# Design review: a nanobody against a phBC6A51-type homeodomain protein

The target is a homeodomain phBC6A51-type domain-containing protein from Candidatus Melainabacteria bacterium GWF2_37_15, and the binder is a 118-residue nanobody. Every structure and binding effect here is computed, and none has been measured.

Target sequence: MVKELTPKQLEVILEFIKIGKVEEACKQAGIAKSTYYEWLKIPEFQAELKQQQEQVYESTVSSMKYLLSKAVETQEQLLNSENERVRLRVSSAIINNAVKIFEMANLNKRLQGIEKHLDEMEQLKELRKKLDEKRI

Starting nanobody: QVQLQESGGGLVQPGGSLRLSCAASGSIFIIFATGWYRQVPGKERELVATILRDGRTFFADSARGRFTISRGNAKNTVYLQMNNLKPEDTAVYYCWSLLLPFFLSSTWGQGTQVTVSS

The two are predicted to dock like this:
């Protein structure tokens, strides 16, 4: 059962959710940064902060997916516009977005290669540790 | 682009009651929290009551047991029922909301005066 937070505790959580920076959220809530960090040690405070962050994140992603879907539908409709300048602008926007998608895919492949290398380095460190443990 | 409109303030005798309303309008996808602040001239705003998206409510000690906060059937309206009012409750009351129109933001109402005196 979650214990009730004080109004100041709730206030700083909501300000932090909005702003994303501890110092500014504390200033808006009228508390010291040290007070905020003391409250982070309280399980009920940390749980509420996490719950609110997750709720806002999930809702924001859903809002963006919805808006993106509507934007793509609008672009598709504008490809059939009788105005050739509208058709050109929409076609160019679609092509530019496709280029960005290809660039992001290439960056992801490079990051996966780095992560694989880091995993291999960690495996070598673990093997070295096991070899050292077998020594007297 | 989102606006909050407060109503229901006024003059009331000690021990009396008032019901404040906060109606949100504009492009709103989700409301995460709505709160009532009050401010006495020369002092900082004080959070009095909050209602979260899941329906949980929080109150300042000065309001606990005397005030209730609720959401109307139109999800964009929040009510603050203030009972057993005291002279110390005299202030300008502001509605505040944390909400998601396009990006996460907060907004304030214009304020409504509550005066408790005999």
């Amino acid at each position: 059962m979650v214990k009730e937070l004080t109004p100041k505790q709730l206030e700083v959580i909501l300000e932090f959710i909005k702003i994303g920076k501890v110092e500014e959220a504390c200033k808006q809530a009228g508390i010291a940064k040290s007070t905020y960090y003391e409250w982070l040690k309280i399980p009920e405070f940390q749980a509420e902060l996490k719950q609110q962050q997750e709720q806002v994140y999930e809702s924001t992603v859903s809002s963006m997916k919805y808006l993106l879907s509507k934007a793509v539908e609008t672009q598709e409709q504008l490809l059939n516009s009788e105005n050739e300048r509208v058709r050109l602008r929409v076609s160019s926007a679609i092509i530019n977005n496709a280029v960005k998608i290809f660039e992001m895919a290439n960056l992801n492949k490079r990051l996966q290669g780095i992560e694989k290398h880091l995993d291999e380095m960690e495996q070598l460190k673990e093997l070295r540790k096991k070899l050292d443990e077998k020594r007297i | 682009q989102v606006q909050l409109q407060e109503s229901g303030g006024g003059l009331v005798q000690p021990g009396g009651s008032l019901r404040l309303s906060c109606a949100a309008s504009g492009s709103i996808f989700i409301i995460f929290a709505t709160g009532w602040y009050r401010q006495v001239p020369g002092k900082e705003r004080e959070l009095v009551a909050t209602i979260l998206r899941d329906g949980r409510t929080f109150f300042a000690d000065s309001a606990r047991g005397r005030f209730t906060i609720s959401r109307g059937n139109a999800k964009n309206t929040v009510y603050l029922q203030m009972n057993n009012l005291k002279p110390e409750d005299t202030a300008v009351y502001y509605c505040w909301s944390l909400l998601l129109p396009f990006f996460l933001s907060s907004t304030w109402g214009q304020g409504t005066q509550v005066t408790v005196s005999s």

Numbering is sequential along each chain, not an antibody scheme.

The starting design lies across a mostly helical surface. In CDR1, Phe29, Ile30 and Phe32 follow the target from Gln55 to Ser63. CDR2 covers the target's Leu10 and forms a salt bridge to its Glu48. CDR3 places largely hydrophobic side chains against the target's Leu14, Ile17, Val56 and Leu67, while framework Tyr37 hydrogen-bonds to its Glu11.

This design is the first running best. Each mutant is built on the running best and compared with it, and all mutations are in the nanobody.

## Phe29 to Ser, Arg53 to Ser, Arg56 to Ser

Phe29 rests on the target's Ser63, while in CDR2 Arg53 lies against its Gln55 and Arg56 pairs with its Glu48. The mutant is predicted to weaken binding sharply and is dropped. It has no reliable pose, but serine can replace neither a ring's surface nor an arginine's charge.

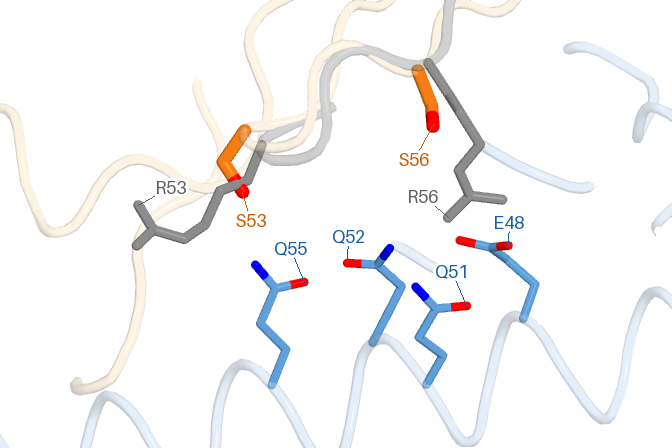
Arg53 to Ser and Arg56 to Ser, overlaid on the earlier pose near target Glu48 and Gln55, with old side chains gray, new ones orange and target residues blue. The close-ups each come from a single predicted structure, whose polar contacts are dashed; some don't hold up in repeat predictions, and the text doesn't count them.

## Leu52 to Arg, Leu98 to Val

Leu52 in CDR2 touches the target's Leu10, and Leu98 in CDR3 touches its Leu14 and Lys18. Predicted affinity falls steeply, so neither mutation stays. The pose is uncertain, though a charge beside the target's leucines and a shorter side chain at 98 could both spoil hydrophobic packing.

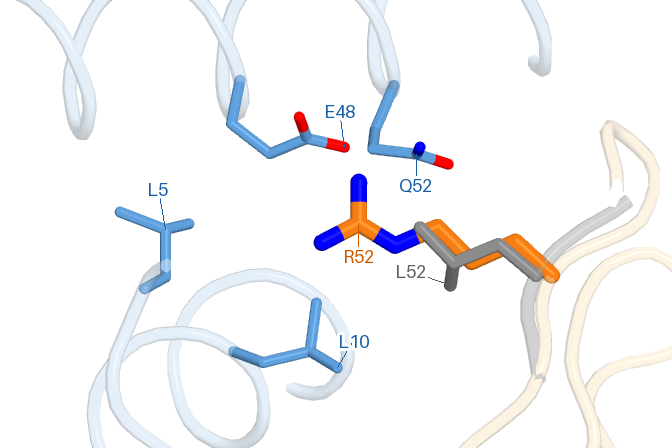
Leu52 to Arg, overlaid on the earlier pose near target Leu10 and Glu48.

## Ile30 to Asn, Ala33 to Gly, Pro101 to Asp

Ile30 and Ala33 in CDR1 meet the target's Ser59 and Leu14 respectively, and Pro101 in CDR3 grazes its Ser63. The combination is predicted to be highly damaging and is discarded. No dependable placement emerges. Less nonpolar surface and looser loops are possible causes.

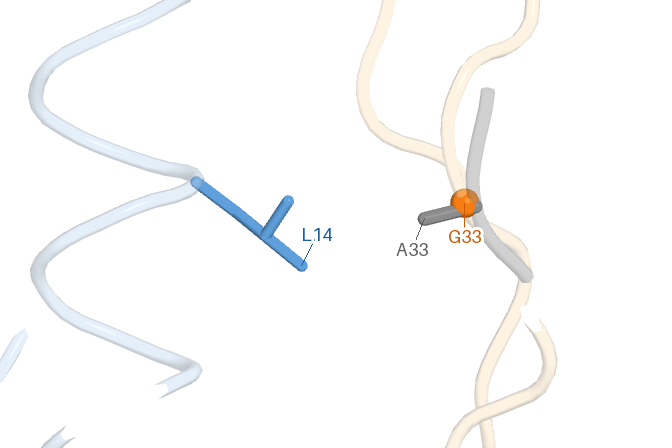
Ala33 to Gly, overlaid on the earlier pose beside target Leu14.

## Leu52 to Phe, Ser106 to Tyr

Leu52 sits on the target's Leu10, and Ser106 in CDR3 hydrogen-bonds to its Lys18. The pair is predicted to diminish binding and is set aside. Both side chains grow, but without a trustworthy pose neither can be blamed.

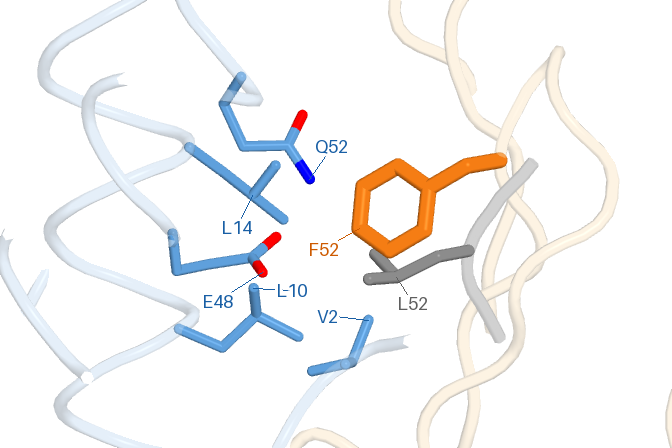
Leu52 to Phe, with target Val2, Leu10, Leu14 and Gln52.

## Leu52 to Arg, Phe58 to Val, Leu98 to Trp

Leu52 and Phe58 in CDR2 share the target's Leu10, Phe58 also reaches its Leu5, and Leu98 meets its Leu14 and Lys18. The mutant is predicted to be deleterious and is not kept. Its placement is unresolved, but adding a charge and removing a ring may leave the target's Leu10 poorly covered.

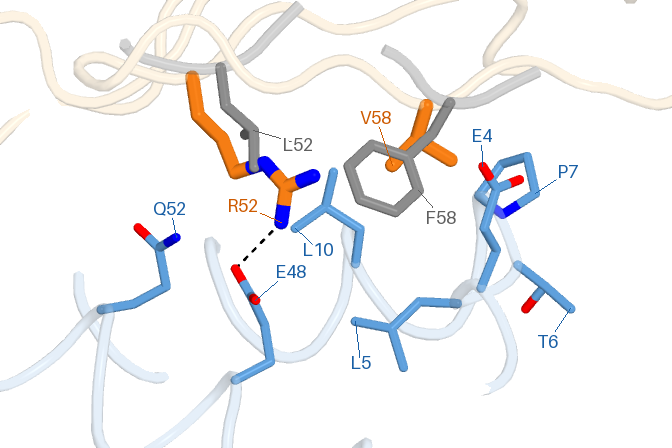
Phe58 to Val and Leu52 to Arg, near target Leu5, Pro7 and Leu10.

## Leu104 to Tyr, Ser106 to Ala

Leu104 in CDR3 contacts the target's Ile17 and Val56, and Ser106 bonds to its Lys18. Predicted affinity falls, leaving the starting design in place. The pose is again unreliable. Tyrosine may be too bulky here, and alanine lacks the hydroxyl for the lysine.

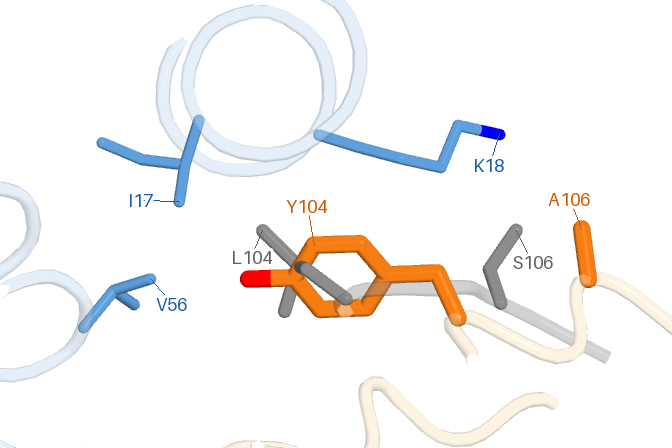
Leu104 to Tyr and Ser106 to Ala, overlaid on the earlier pose near target Ile17, Lys18 and Val56.

## Phe32 to Tyr, Pro101 to Asn

Phe32 lies along the target's Gln55, Val56 and Ser59, and Pro101 only brushes its Ser63. The mutations are predicted to be neutral and are not adopted. Tyr32 reaches the target's Ile17 and hydrogen-bonds to its Gln52, while Asn101 stays peripheral. Contacts lost by Phe29, Ala33 and Phe58 may offset the gain.

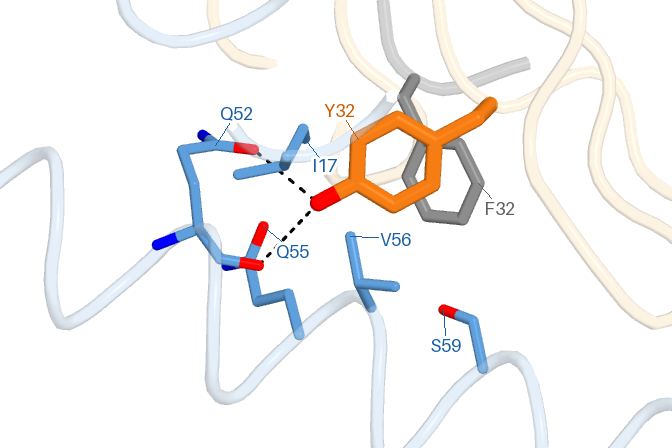
Phe32 to Tyr, with target Ile17, Gln52, Gln55 and Val56.

## Arg53 to Lys, Leu100 to Tyr, Phe102 to Gly

Arg53 touches the target's Gln55, while in CDR3 Leu100 meets its Ser59 and Phe102 its Leu67. This mutant is predicted to strengthen binding and becomes the running best.

Tyr100 spreads over the target's Ser59, Thr60 and Ser63, hydrogen-bonding to Thr60 and the helix backbone. The backbone of Gly102 bonds to the target's Ser63, and Lys53 makes little contact. Broader coverage of the helix is a plausible cause, although no mutation is isolated.

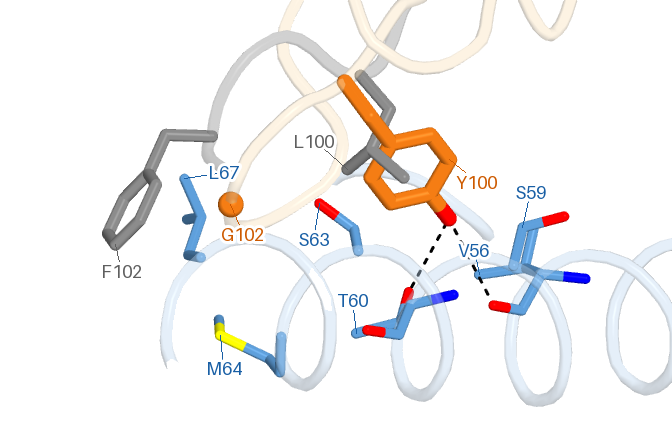
Leu100 to Tyr and Phe102 to Gly, along target Ser59, Thr60, Ser63 and Leu67.

## Tyr100 to Asn, Ser106 to Thr

Tyr100 covers the target's Ser59, Thr60 and Ser63, and Ser106 engages its Lys18. The pair is predicted to weaken binding and is dropped. Asn100 still hydrogen-bonds to the target's Thr60, and Thr106 to its Lys18, but the ring's packing disappears. This suggests that a hydrogen bond at 100 cannot replace contact area.

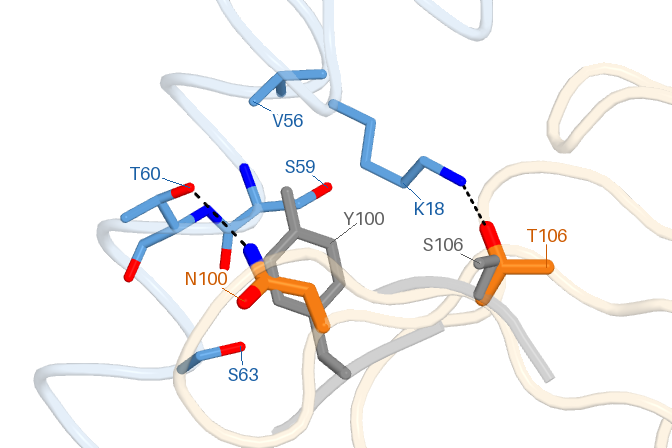
Tyr100 to Asn and Ser106 to Thr, with target Lys18, Thr60 and Ser63.

## Tyr100 to Phe, Leu104 to Ile

Tyr100 both covers and hydrogen-bonds to the target helix around Thr60, and Leu104 touches the target's Ile17. These mutations are predicted to be tolerated, without displacing the running best. Phe100 lies against the target's Thr60, Ser63 and Met64, and Ile104 against its Lys18 and Val56. The tyrosine hydroxyl appears dispensable.

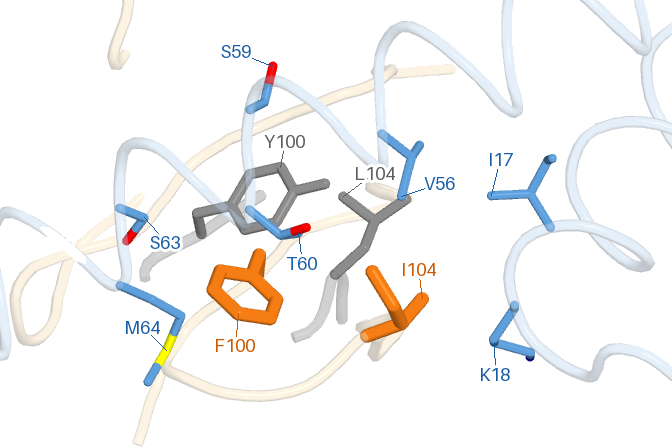
Tyr100 to Phe and Leu104 to Ile, with target Ile17, Val56, Thr60 and Met64.

## Phe32 to Tyr, Gly102 to Phe

Phe32 now contacts the target's Ile17, Gln52, Gln55 and Val56, and Gly102 bonds to its Ser63. Predicted affinity barely moves, and the running best stands. Tyr32 again hydrogen-bonds to the target's Gln52, while Phe102 trades the backbone bond for contact with its Leu67. Gains and losses may roughly cancel.

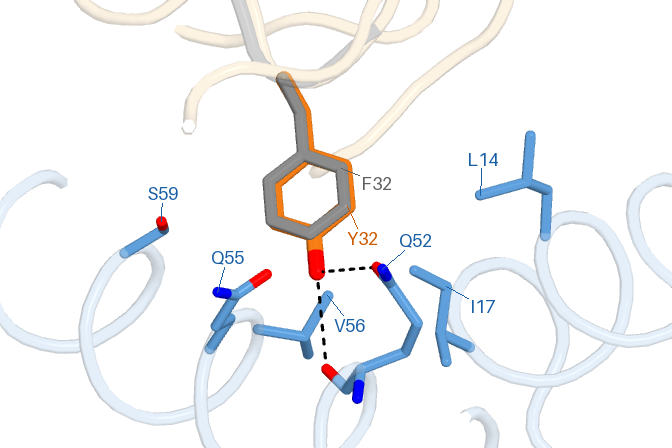
Phe32 to Tyr, among target Ile17, Gln52, Val56 and Ser59.

## Phe32 to His, Tyr100 to Phe

Phe32 sits between the target's Ile17 and its Gln52 to Val56 stretch, and Tyr100 lies over its Thr60. The pair is predicted to boost binding, and both mutations are carried forward.

His32 hydrogen-bonds to the target's Gln52 while touching its Val56, and Phe100 keeps the ring against its Ser59, Thr60 and Ser63. A compact polar ring may suit the mixed surface facing position 32. Phe100 was part of a neutral pair earlier, which points toward histidine without isolating it.

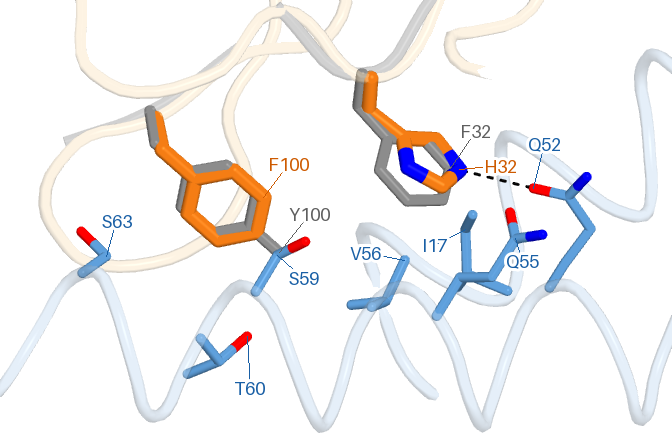
Phe32 to His and Tyr100 to Phe, with target Gln52, Val56, Thr60 and Ser63.

## His32 to Asn, Gly102 to Ser

His32 engages the target's Gln52 and Val56, and the Gly102 backbone bonds to its Ser63. The mutant is predicted to be strongly deleterious and is discarded. No credible pose is available to explain this. Losing the ring at 32 is one candidate. Simple crowding at 102 seems less likely, since phenylalanine was accommodated there.

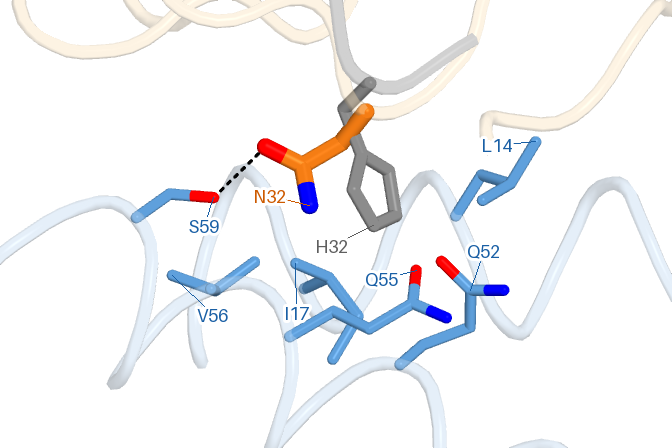
His32 to Asn, near target Gln52, Gln55 and Val56.

## Leu52 to Phe, Leu104 to Ile

Leu52 now only skims the target's Leu14, Glu48 and Gln52, while Leu104 meets its Ile17, Lys18 and Val56. Predicted affinity rises, making this the running best.

Phe52 reaches the target's Val2, Leu10, Leu14 and Gln52, and Ile104 stays on its Ile17 and Val56. Framework Glu44 also gains a salt bridge to the target's Lys8. The ring probably fills space that leucine left open. Its earlier poor showing may reflect the accompanying Tyr106 or the different background.

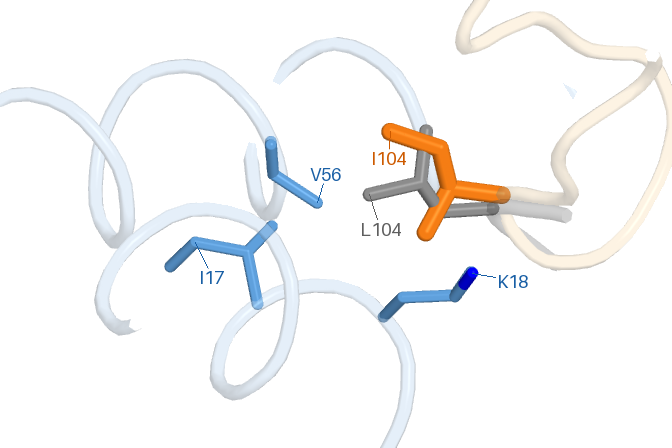
Leu104 to Ile, with target Ile17, Lys18 and Val56.

## Phe52 to Leu, Pro101 to Glu, Ile104 to Leu

Phe52 covers the patch around the target's Leu10, Pro101 now touches its Leu67, and Ile104 meets its Ile17 and Val56. The mutant is predicted to diminish binding and is not kept. Leu52 makes only glancing contact and Glu101 has no steady partner, though Leu104 remains engaged. Phe29 also leaves the target. Thinner hydrophobic packing is the likely cause.

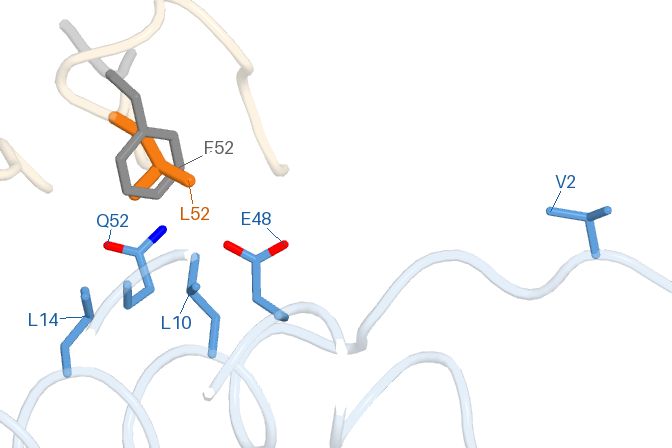
Phe52 to Leu, with target Val2, Leu10, Leu14 and Gln52.

## Arg56 to Leu, Ile104 to Val

Arg56 lies against the target's Val2 and pairs with its Glu48, while Ile104 contacts its Ile17 and Val56. The pair is predicted to be severely damaging and is dropped. Leu56 meets the target's Met1 and Lys3 instead, Val104 no longer reaches its Ile17, and Tyr37 loses its bond to the target's Glu11. The missing salt bridge is a likely contributor, but the shorter valine may share the blame.

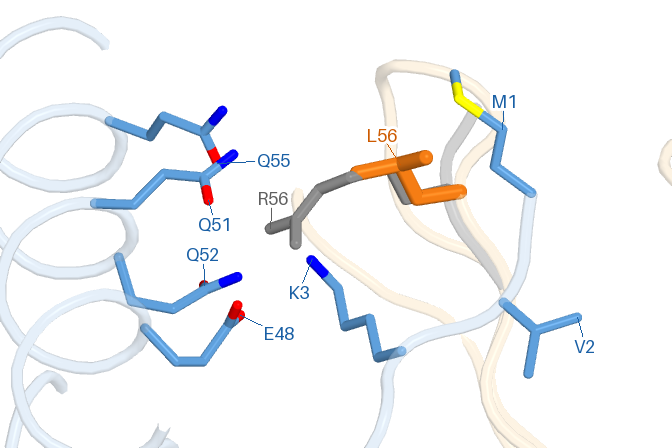
Arg56 to Leu, near target Met1, Val2, Lys3 and Glu48.

## Phe29 to Glu, Thr57 to Tyr

Phe29 rests on the target's Ser62, Ser63 and Tyr66, and Thr57 in CDR2 forms a backbone-to-backbone hydrogen bond with its Val2. Predicted affinity falls sharply, so the running best holds. Tyr57 keeps that bond and adds the target's Met1, but Glu29 finds no lasting contact. Ile30 and His32 also lose packing, suggesting that the ring anchors CDR1.

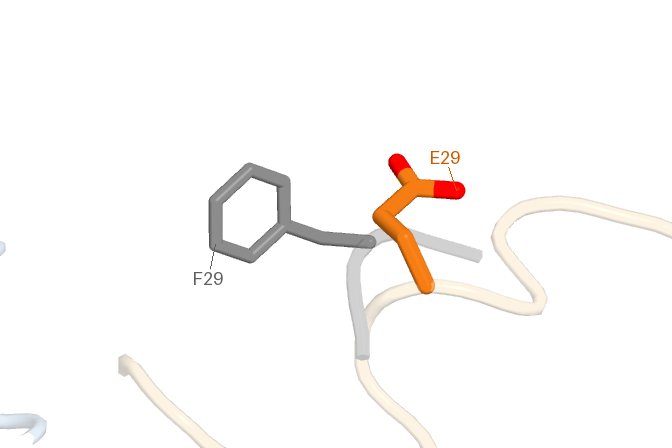
Phe29 to Glu, with the earlier binder overlaid on the new pose and no target residue near enough to draw.

## Phe29 to Ser, Thr57 to Trp

Phe29 again starts against the target's Ser62, Ser63 and Tyr66, with Thr57 bonded to its Val2. These mutations are predicted to weaken binding greatly and are discarded. Trp57 retains the backbone bond and touches the target's Met1, while Ser29 disengages and its CDR1 neighbors loosen. Ring loss seems more relevant than charge, although both of these mutants also add bulk at 57.

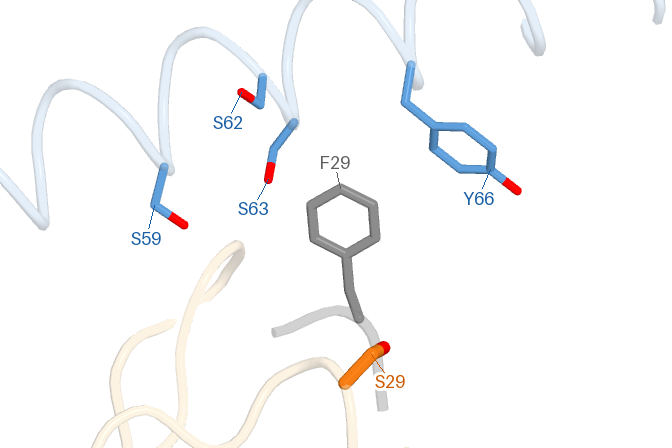
Phe29 to Ser, with target Ser59, Ser62, Ser63 and Tyr66.

## The final design

The overall best is the mutant that introduced Leu52 to Phe together with Leu104 to Ile. Relative to the start, it also carries Phe32 to His, Arg53 to Lys, Leu100 to Phe and Phe102 to Gly. It is predicted to bind far more strongly than the starting design, with moderate confidence in the modelled interface.

Final nanobody: QVQLQESGGGLVQPGGSLRLSCAASGSIFIIHATGWYRQVPGKERELVATIFKDGRTFFADSARGRFTISRGNAKNTVYLQMNNLKPEDTAVYYCWSLLFPGFISSTWGQGTQVTVSS

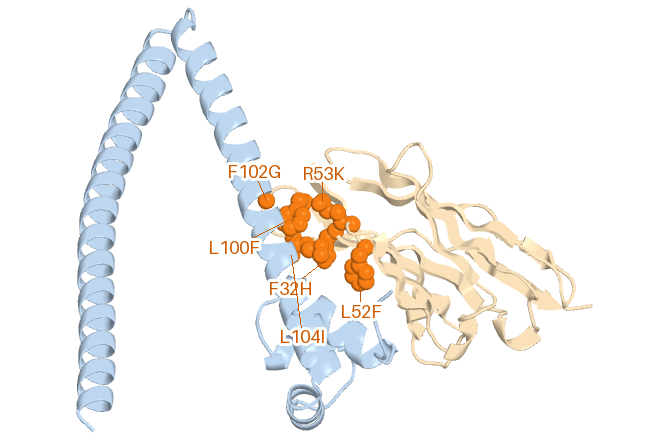
The final complex, with the target pale blue, the nanobody pale orange and side chains that differ from the start as orange spheres.

## What this target wants from a binder

The predictions favor rings along the target's helix: phenylalanine at nanobody position 29 against Ser62, Ser63 and Tyr66, and phenylalanine or tyrosine at 100 over Ser59, Thr60 and Ser63. At 32 they favor histidine, which can bond to the target's Gln52 while touching its Val56.

The target's Val2, Leu10 and Leu14 are best served by hydrophobic cover from Phe52, Phe58, Trp96 and Leu98. Isoleucine or leucine at 104 suits its Ile17 and Val56. The favored design also keeps polar links from Arg56 to the target's Glu48, Tyr37 to its Glu11, and Ser106 to its Lys18.

The predictions argue against small or charged replacements for the rings, arginine at 52, acidic residues at 101, valine or tyrosine at 104, and losing the charge at 56. Because every mutant combines mutations, each single-position preference remains an inference.